The target is an Lrp/AsnC ligand binding domain-containing protein: MARLDPRLTDDAASGTEDLAGPDLRAVIDPEALGRGLEVLIDVEIYAQDRRSFEEFEDTVASYDEVIEFRRMYGRPDYFIRVDVADHAAYEAFLTGRLSGLPAVLRLESHLTMKKIKTGP

The starting antibody Fv, with VH and VL each numbered sequentially: VH: QVQLVQSGAEVKKPGSSVKVSCKASGGTFSKDPIHWVRQAPGQGLEWMGIIAIERDYAYYNQRFKGRVTITADESTSTAYMELSSLRSEDTAVYYCARHSTSEDGSIGIDVWGQGTLVTVSS VL: DIVMTQTPLSLSVTPGQPASISCRSSQSLLSNSGYNYLHWYLQKPGQSPQLLIYEASNRASGVPDRFSGSGSGTDFTLKISRVEAEDVGVYYCMQRLDLPATFGQGTKLEIK

Co-folded model of the target and the binder:
């Protein structure tokens, strides 16, 4: 109930294969780095006290899959951006890391279909 | 220091509701979450739920889902627990307890109200 | 729900002798940051519970040093080095790592 309510899709956001030469693609192509699926995650946590916030923040910030992590005003409490290889890797990340955290009240996953514009 | 004073004992019929109040003094009401715990006669302690006043939401033990509502009124520094559809098994002493935010919250529940006996009988 | 199991459920102790109460959890209470979310409470006859030990081993303010807590993960112990008459009551362990918070069944301490 309070631990996990993810919304997942059967469709992977990535389906392209990159056959270009490694020098030109290694810097800018996440799929060549084995991380072609981006998921944006809204998290609500139950926090009993300041330590609860800090433990959640420190724990999530330590995950290699997490590339952006923000504490938000209002709802949701946090925004997390992860890069993973595919849908199976994302499910492993959820079940093995994020959804098992005791503070998690709700999760809402939004798989990235296409990156149109990304900023700094 | 922080004190929690609860409303008085109540006798209720099955199927009715009860609302127990818990007035806090001597602290910062909105910053310290309030837990509710009950104890049936001769039995152990059972956690019912918590309200995080500053965040304006509550979490309930699933054993009470649909029957318990926990609220707070910051203007009077008072938390409330309402239990509906009462049964004889709900006869218990109901405690409120504050969650200290000292030491980053490591202390946890440290101050308890005096308890409110709710008796459910036909 | 994390199940908390206390042993013994009842303990009769001669004044001045030590007492030991065990609490075992169905899951580890050790957080990712290395804190054990296990607390001990005493409920004296006719009173509300009072905090004795927080986070497995820290004595709450005003608690005599004859009380000590130890353990980590799933196995925790409360010890009273020399039991006094004022120590009678029911001792509860509680976990708050995960919600709902859950209590052990209680250990009743009596003087014999």

All structures here are computed, and each effect on binding is a judgement drawn from a predicted interface, with nothing measured.

The first mutant, VH G105P/S106D, comes out behind the starting design in the prediction. In CDR-H3, it replaces a flexible glycine with proline, which restricts the backbone, and a small hydroxyl side chain with an acid. Neither design is placed reliably on the target, so contacts cannot explain the result. The starting design remains the incumbent, the best design so far and the parent of the next mutant.

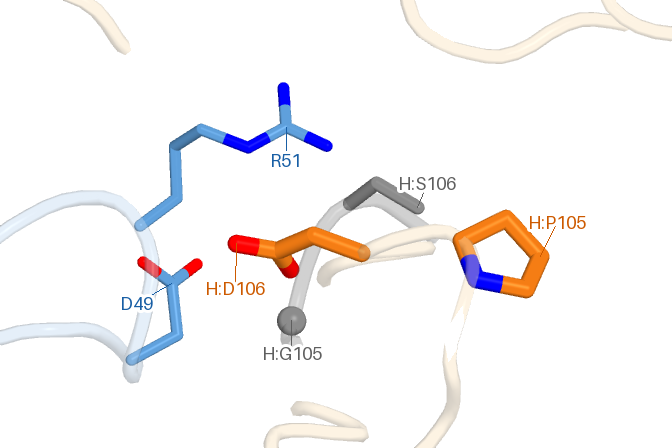
VH G105P/S106D near target D49 and R51, with old side chains in gray, new ones in orange and target residues in blue. In every panel, a dashed line is a polar contact in that particular model; some don't hold up in repeat predictions, and the text doesn't count them.

VL S31N/N32H also falls behind the incumbent in the prediction. These neighbouring CDR-L1 positions both stay polar but grow, serine to an amide and asparagine to an imidazole ring. The binding mode remains uncertain, and the effects of the two changes cannot be separated.

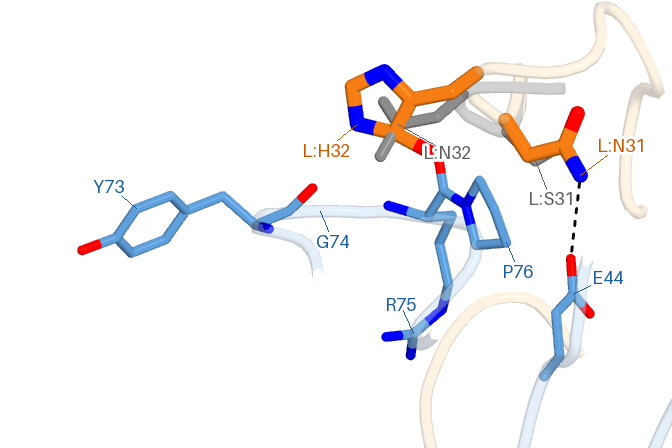
VL S31N/N32H with target E44, Y73, G74, R75 and P76.

The prediction puts VH R55K/G105R behind the incumbent. Lysine preserves the positive charge at position 55 in CDR-H2, while arginine adds another charge and considerable bulk at the CDR-H3 glycine. There is no trustworthy pose to show how either meets the target.

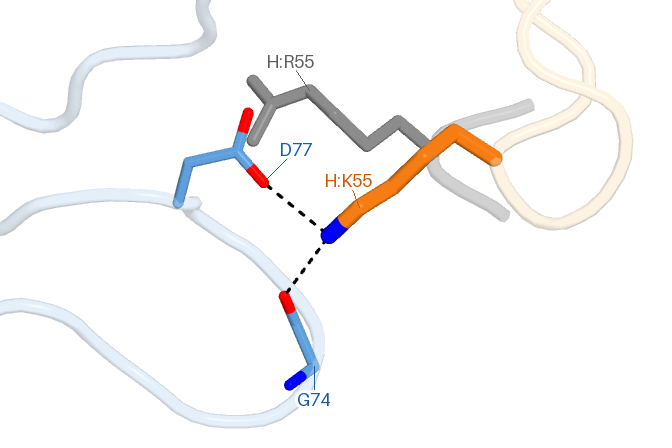
The VH R55K change with target G74 and D77.

VL S33N, a single change in CDR-L1, comes out behind in the prediction. Serine and asparagine can both make hydrogen bonds, but the amide takes more room and has a different geometry. Serine appears to suit the position better, although the modelled complexes are too uncertain to say why.

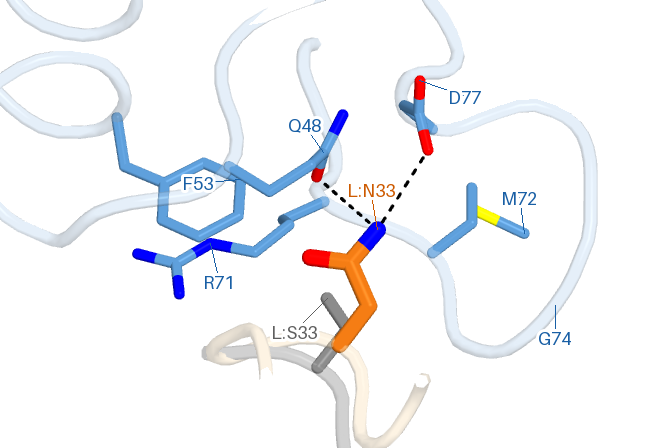
VL S33N with target Q48, F53, R71, M72, G74 and D77.

With VL N32D/R96H, the design trails the incumbent in the prediction. CDR-L1 acquires an acid and CDR-L3 loses an arginine, so both changes move VL toward negative charge. The Fv still has no settled position on the target, which leaves open whether charge is the cause.

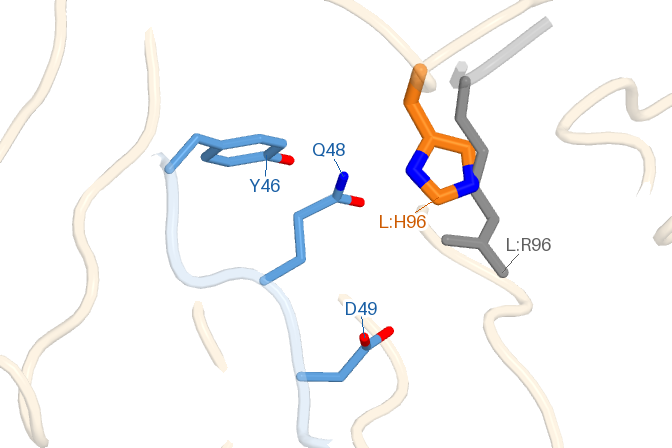
The VL R96H change with target Y46, Q48 and D49.

VL Y35S/L97Y lands behind in the prediction as well. It removes an aromatic ring from CDR-L1 and introduces one in place of a CDR-L3 leucine. Lost surface at the first site or extra bulk at the second could be responsible, but no dependable contacts distinguish them.

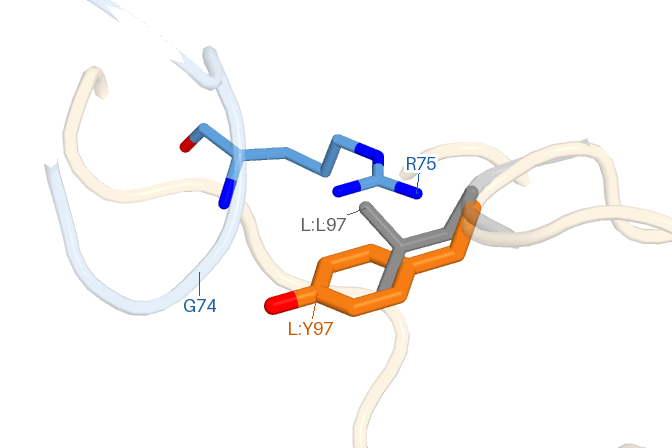
The VL L97Y change with target G74 and R75.

VL Y35L/D98G comes out about level with the incumbent in the prediction. This mutant does have a pose that can be read: VL L35 only grazes target R51 and E55, and VL G98 in CDR-L3 makes no lasting contact. Neither new residue seems to offer the target much, and the changes are not kept.

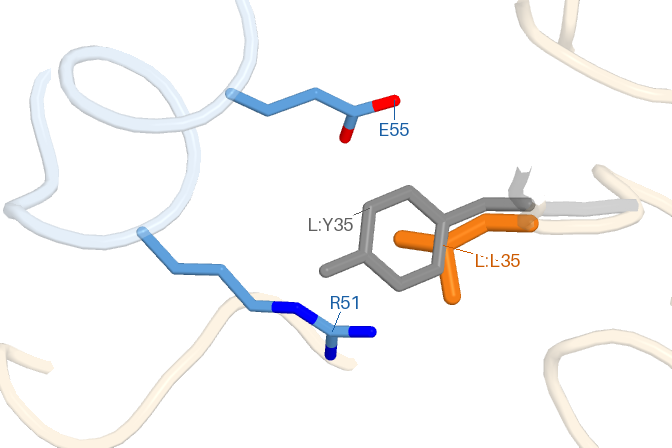
The VL Y35L change with target R51 and E55.

VH I50G/R55V ends up behind in the prediction. Both changes shrink CDR-H2 residues, removing the isoleucine side chain altogether and replacing arginine with a short, branched hydrophobic one. Glycine might leave the loop less well supported, but without a credible pose or separate mutants, neither change can be blamed.

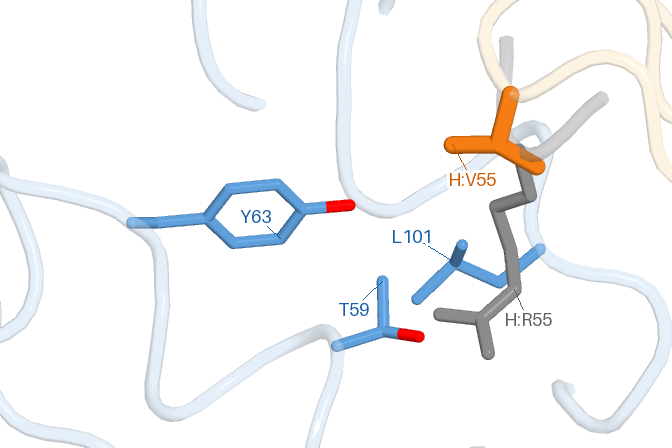
The VH R55V change with target T59, Y63 and L101.

On its own, VL R96Y comes out behind the incumbent in the prediction. A long, flexible, charged side chain in CDR-L3 gives way to a rigid ring, and the docking stays unresolved. The result suggests a preference for arginine here, which agrees with the earlier histidine mutant, although that one carries a second change.

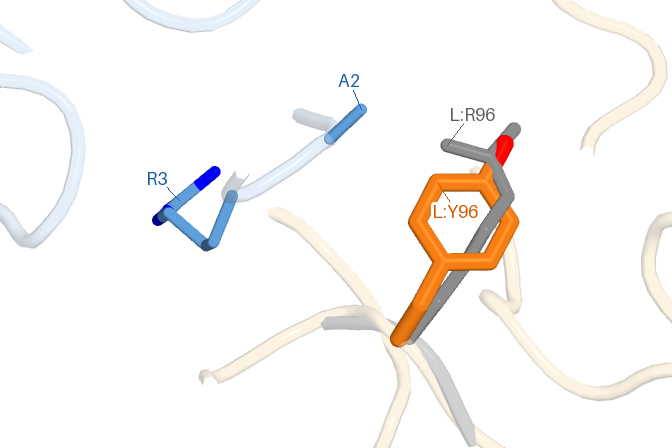
VL R96Y with target A2 and R3.

The prediction has VL N32S roughly tied with the incumbent. The serine in CDR-L1 makes a hydrogen bond to T59, on a target helix, as suits a pair of small hydroxyl side chains. The incumbent has no reliable contacts for comparison, and the bond brings no clear predicted advantage, so VL N32 stays.

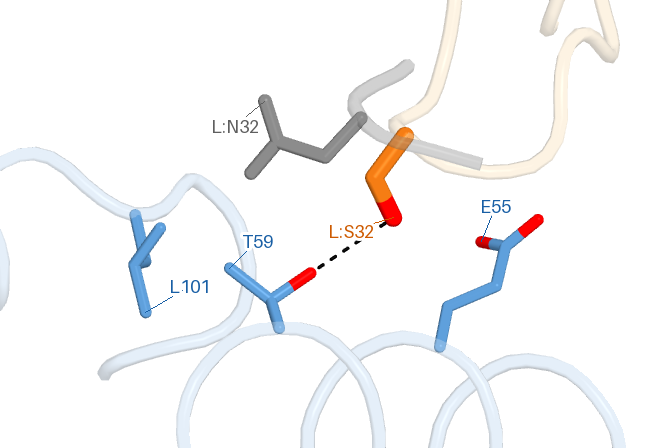
VL N32S with target E55, T59 and L101.

VH D104W together with VL N32Y drops behind in the prediction. Each change puts a large aromatic side chain in place of a small polar one, in CDR-H3 and CDR-L1 respectively. Such rings can bury a lot of surface when they find a matching patch, but here no well-defined complex emerges to interpret.

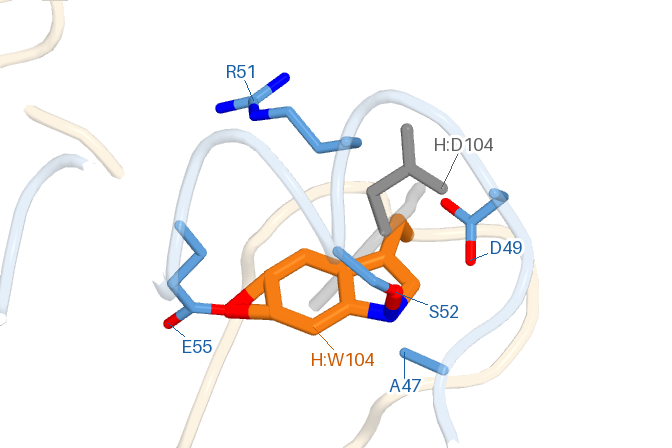
The VH D104W change with target A47, D49, R51, S52 and E55.

VH R55L comes out ahead in the prediction and becomes the incumbent. Whereas the arginine design has no clear placement, the leucine in CDR-H2 rests against target D49 and F53, where a loop runs into a helix. A nonpolar side chain plausibly suits the phenylalanine ring, and removing a positive charge may also help so close to target R50. The earlier lysine mutant fits this reading. The valine mutant shows that a hydrophobic residue here is no guarantee, perhaps because valine is too short or because VH I50G outweighs any benefit.

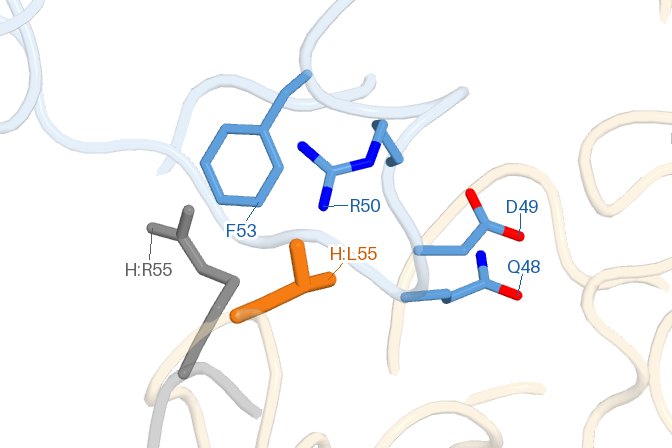
VH R55L with target Q48, D49, R50 and F53.

VH P33H falls far behind the new incumbent in the prediction. The CDR-H1 proline makes only glancing contact with target Q48, yet with histidine the Fv no longer docks convincingly. So light a contact does not explain so large a loss. Proline may hold the loop in a useful shape, or there may be too little room for an imidazole.

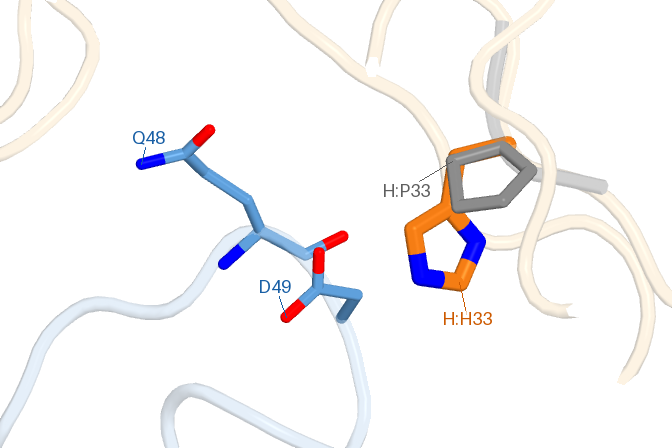
VH P33H with target Q48 and D49.

VL D98Q/A101P moves ahead in the prediction, and both CDR-L3 changes join VH L55 in the incumbent. VL D98 lies against target Y46 and P102, and the glutamine retains only the P102 contact. Target Y46 is instead met by VL P101, where alanine has no consistent partner. Proline rings often sit well on aromatic side chains, and a neutral amide may be easier to bury against these target loops than an acid, but either change could account for the gain.

The contacts of VH adjust too. VH Y59 gains a hydrogen bond to the backbone of target I45, and VH D104 settles against target R50 and forms a salt bridge with it. Meanwhile, VH E54 loses its salt bridge to that arginine, VH Y57 leaves target Y46, and VL N32 gives up a hydrogen bond to target T59.

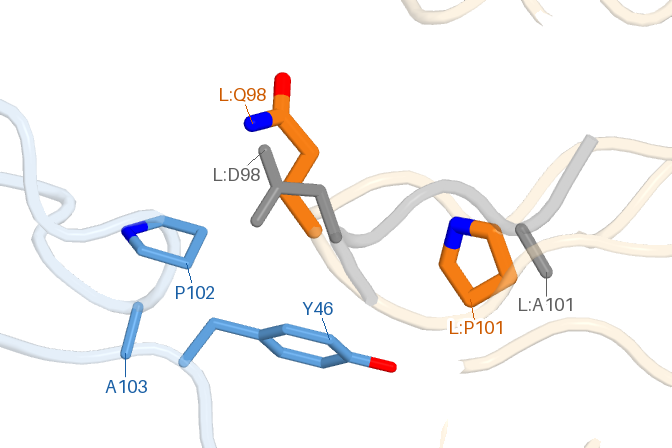
VL D98Q/A101P with target Y46, P102 and A103.

VH D104A comes out about even with the incumbent in the prediction and is not carried forward. The CDR-H3 aspartate touches target R50 and R51, with a salt bridge to the former and a backbone-to-backbone hydrogen bond to the latter. Alanine holds none of these contacts, and the pose shifts. The aspartate also sits close to the like charge of target E54, so relief from that repulsion may offset what is lost. A residue can look well connected in a model and still contribute little overall.

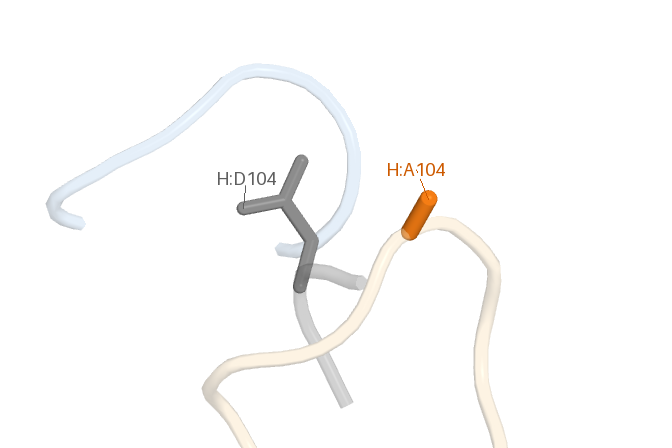
VH D104A, with no target residue near enough to be drawn.

The prediction places VL Y35I far behind the incumbent. The CDR-L1 tyrosine lies against R51 on the target helix, while the isoleucine mutant loses any dependable pose. An aromatic ring offers arginine a broad, flat surface that a beta-branched aliphatic side chain cannot, which may explain the loss. The earlier serine mutant also trails, but the leucine mutant holds level, so shape may matter alongside aromaticity. Both of those carry a second change and are compared with the poorly defined starting design.

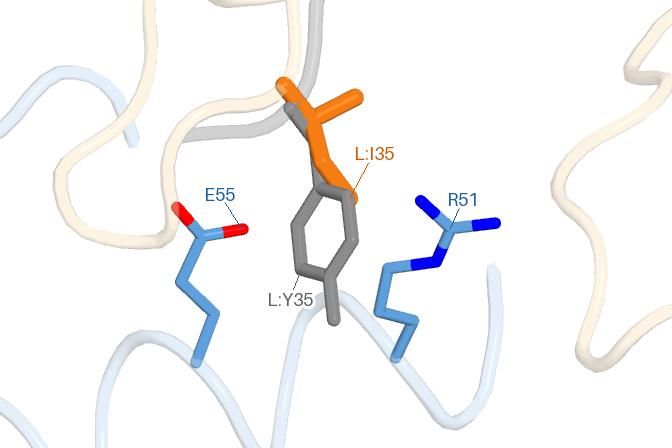
VL Y35I with target R51 and E55.

VH L55F/Y57K comes out far ahead in the prediction and takes over as the incumbent. Before the change, VH L55 contacts only target F53, whereas phenylalanine covers both D49 and F53. Further along CDR-H2, VH Y57 leans on target F53 and hydrogen bonds to the backbone of target A47, and lysine trades these contacts for a salt bridge with D77 on a target strand. A reasonable inference is that the larger ring at position 55 looks after the hydrophobic patch while position 57 supplies a complementary charge, though neither change is tested alone.

Elsewhere, VH E54 regains its salt bridge with target R50, VH Y59 adds contact with target A47, and VH T101 meets target D49. VH D104 loses its packing and salt bridge with target R50 and its backbone hydrogen bond with target R51, in keeping with the small effect of replacing it with alanine.

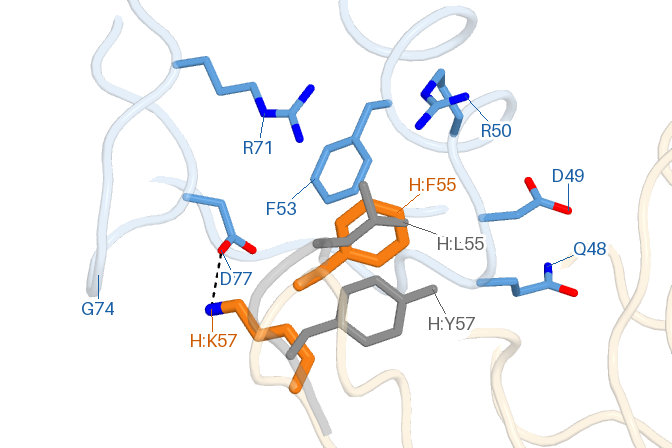
VH L55F/Y57K with target Q48, D49, R50, F53, R71, G74 and D77.

The best design overall carries VH R55F/Y57K and VL D98Q/A101P, has a confidently modelled interface, and comes out far ahead of the start in the prediction: VH: QVQLVQSGAEVKKPGSSVKVSCKASGGTFSKDPIHWVRQAPGQGLEWMGIIAIEFDKAYYNQRFKGRVTITADESTSTAYMELSSLRSEDTAVYYCARHSTSEDGSIGIDVWGQGTLVTVSS VL: DIVMTQTPLSLSVTPGQPASISCRSSQSLLSNSGYNYLHWYLQKPGQSPQLLIYEASNRASGVPDRFSGSGSGTDFTLKISRVEAEDVGVYYCMQRLQLPPTFGQGTKLEIK

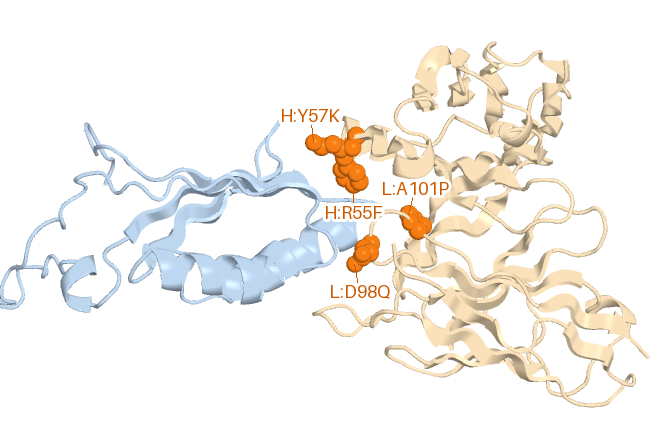
The whole final complex, with the target in pale blue, the binder in pale orange and side chains that differ from the start as orange spheres.

Against this target, the predictions favor a binder that covers the stretch from I45 to T59, pairing its aromatic residues with nonpolar side chains and its charges with polar or oppositely charged ones. In CDR-H2, that means a sizeable hydrophobic residue at VH 55 against target F53, best seen as phenylalanine combined with a lysine at VH 57 for target D77. Beside them, VH E54 pairs with target R50, and VH Y59 hydrogen bonds to the backbone of target I45 and A47 while touching Y46 and L105. In CDR-L3, the favored surface is uncharged and largely nonpolar: VL L97 and Q98 on target P102, and VL L99 and P101 on target Y46.

Polar contacts complete the modelled interface, though many are never varied individually. VL R96 hydrogen bonds to target Q48, and VH H99 and S106 to target D49. The hydroxyl-bearing VL S31, S33 and Y37 all hydrogen bond to target E55, while target R51 rests against VL Y35 and forms a salt bridge with the binder's own VL E55.

The predictions argue most strongly against replacing VH P33 with histidine or VL Y35 with isoleucine. They also disfavor arginine at VH 55, asparagine at VL 33 and tyrosine at VL 96. Serine at VL 32 and alanine at VH 104 are tolerated where tested, but neither is expected to improve binding.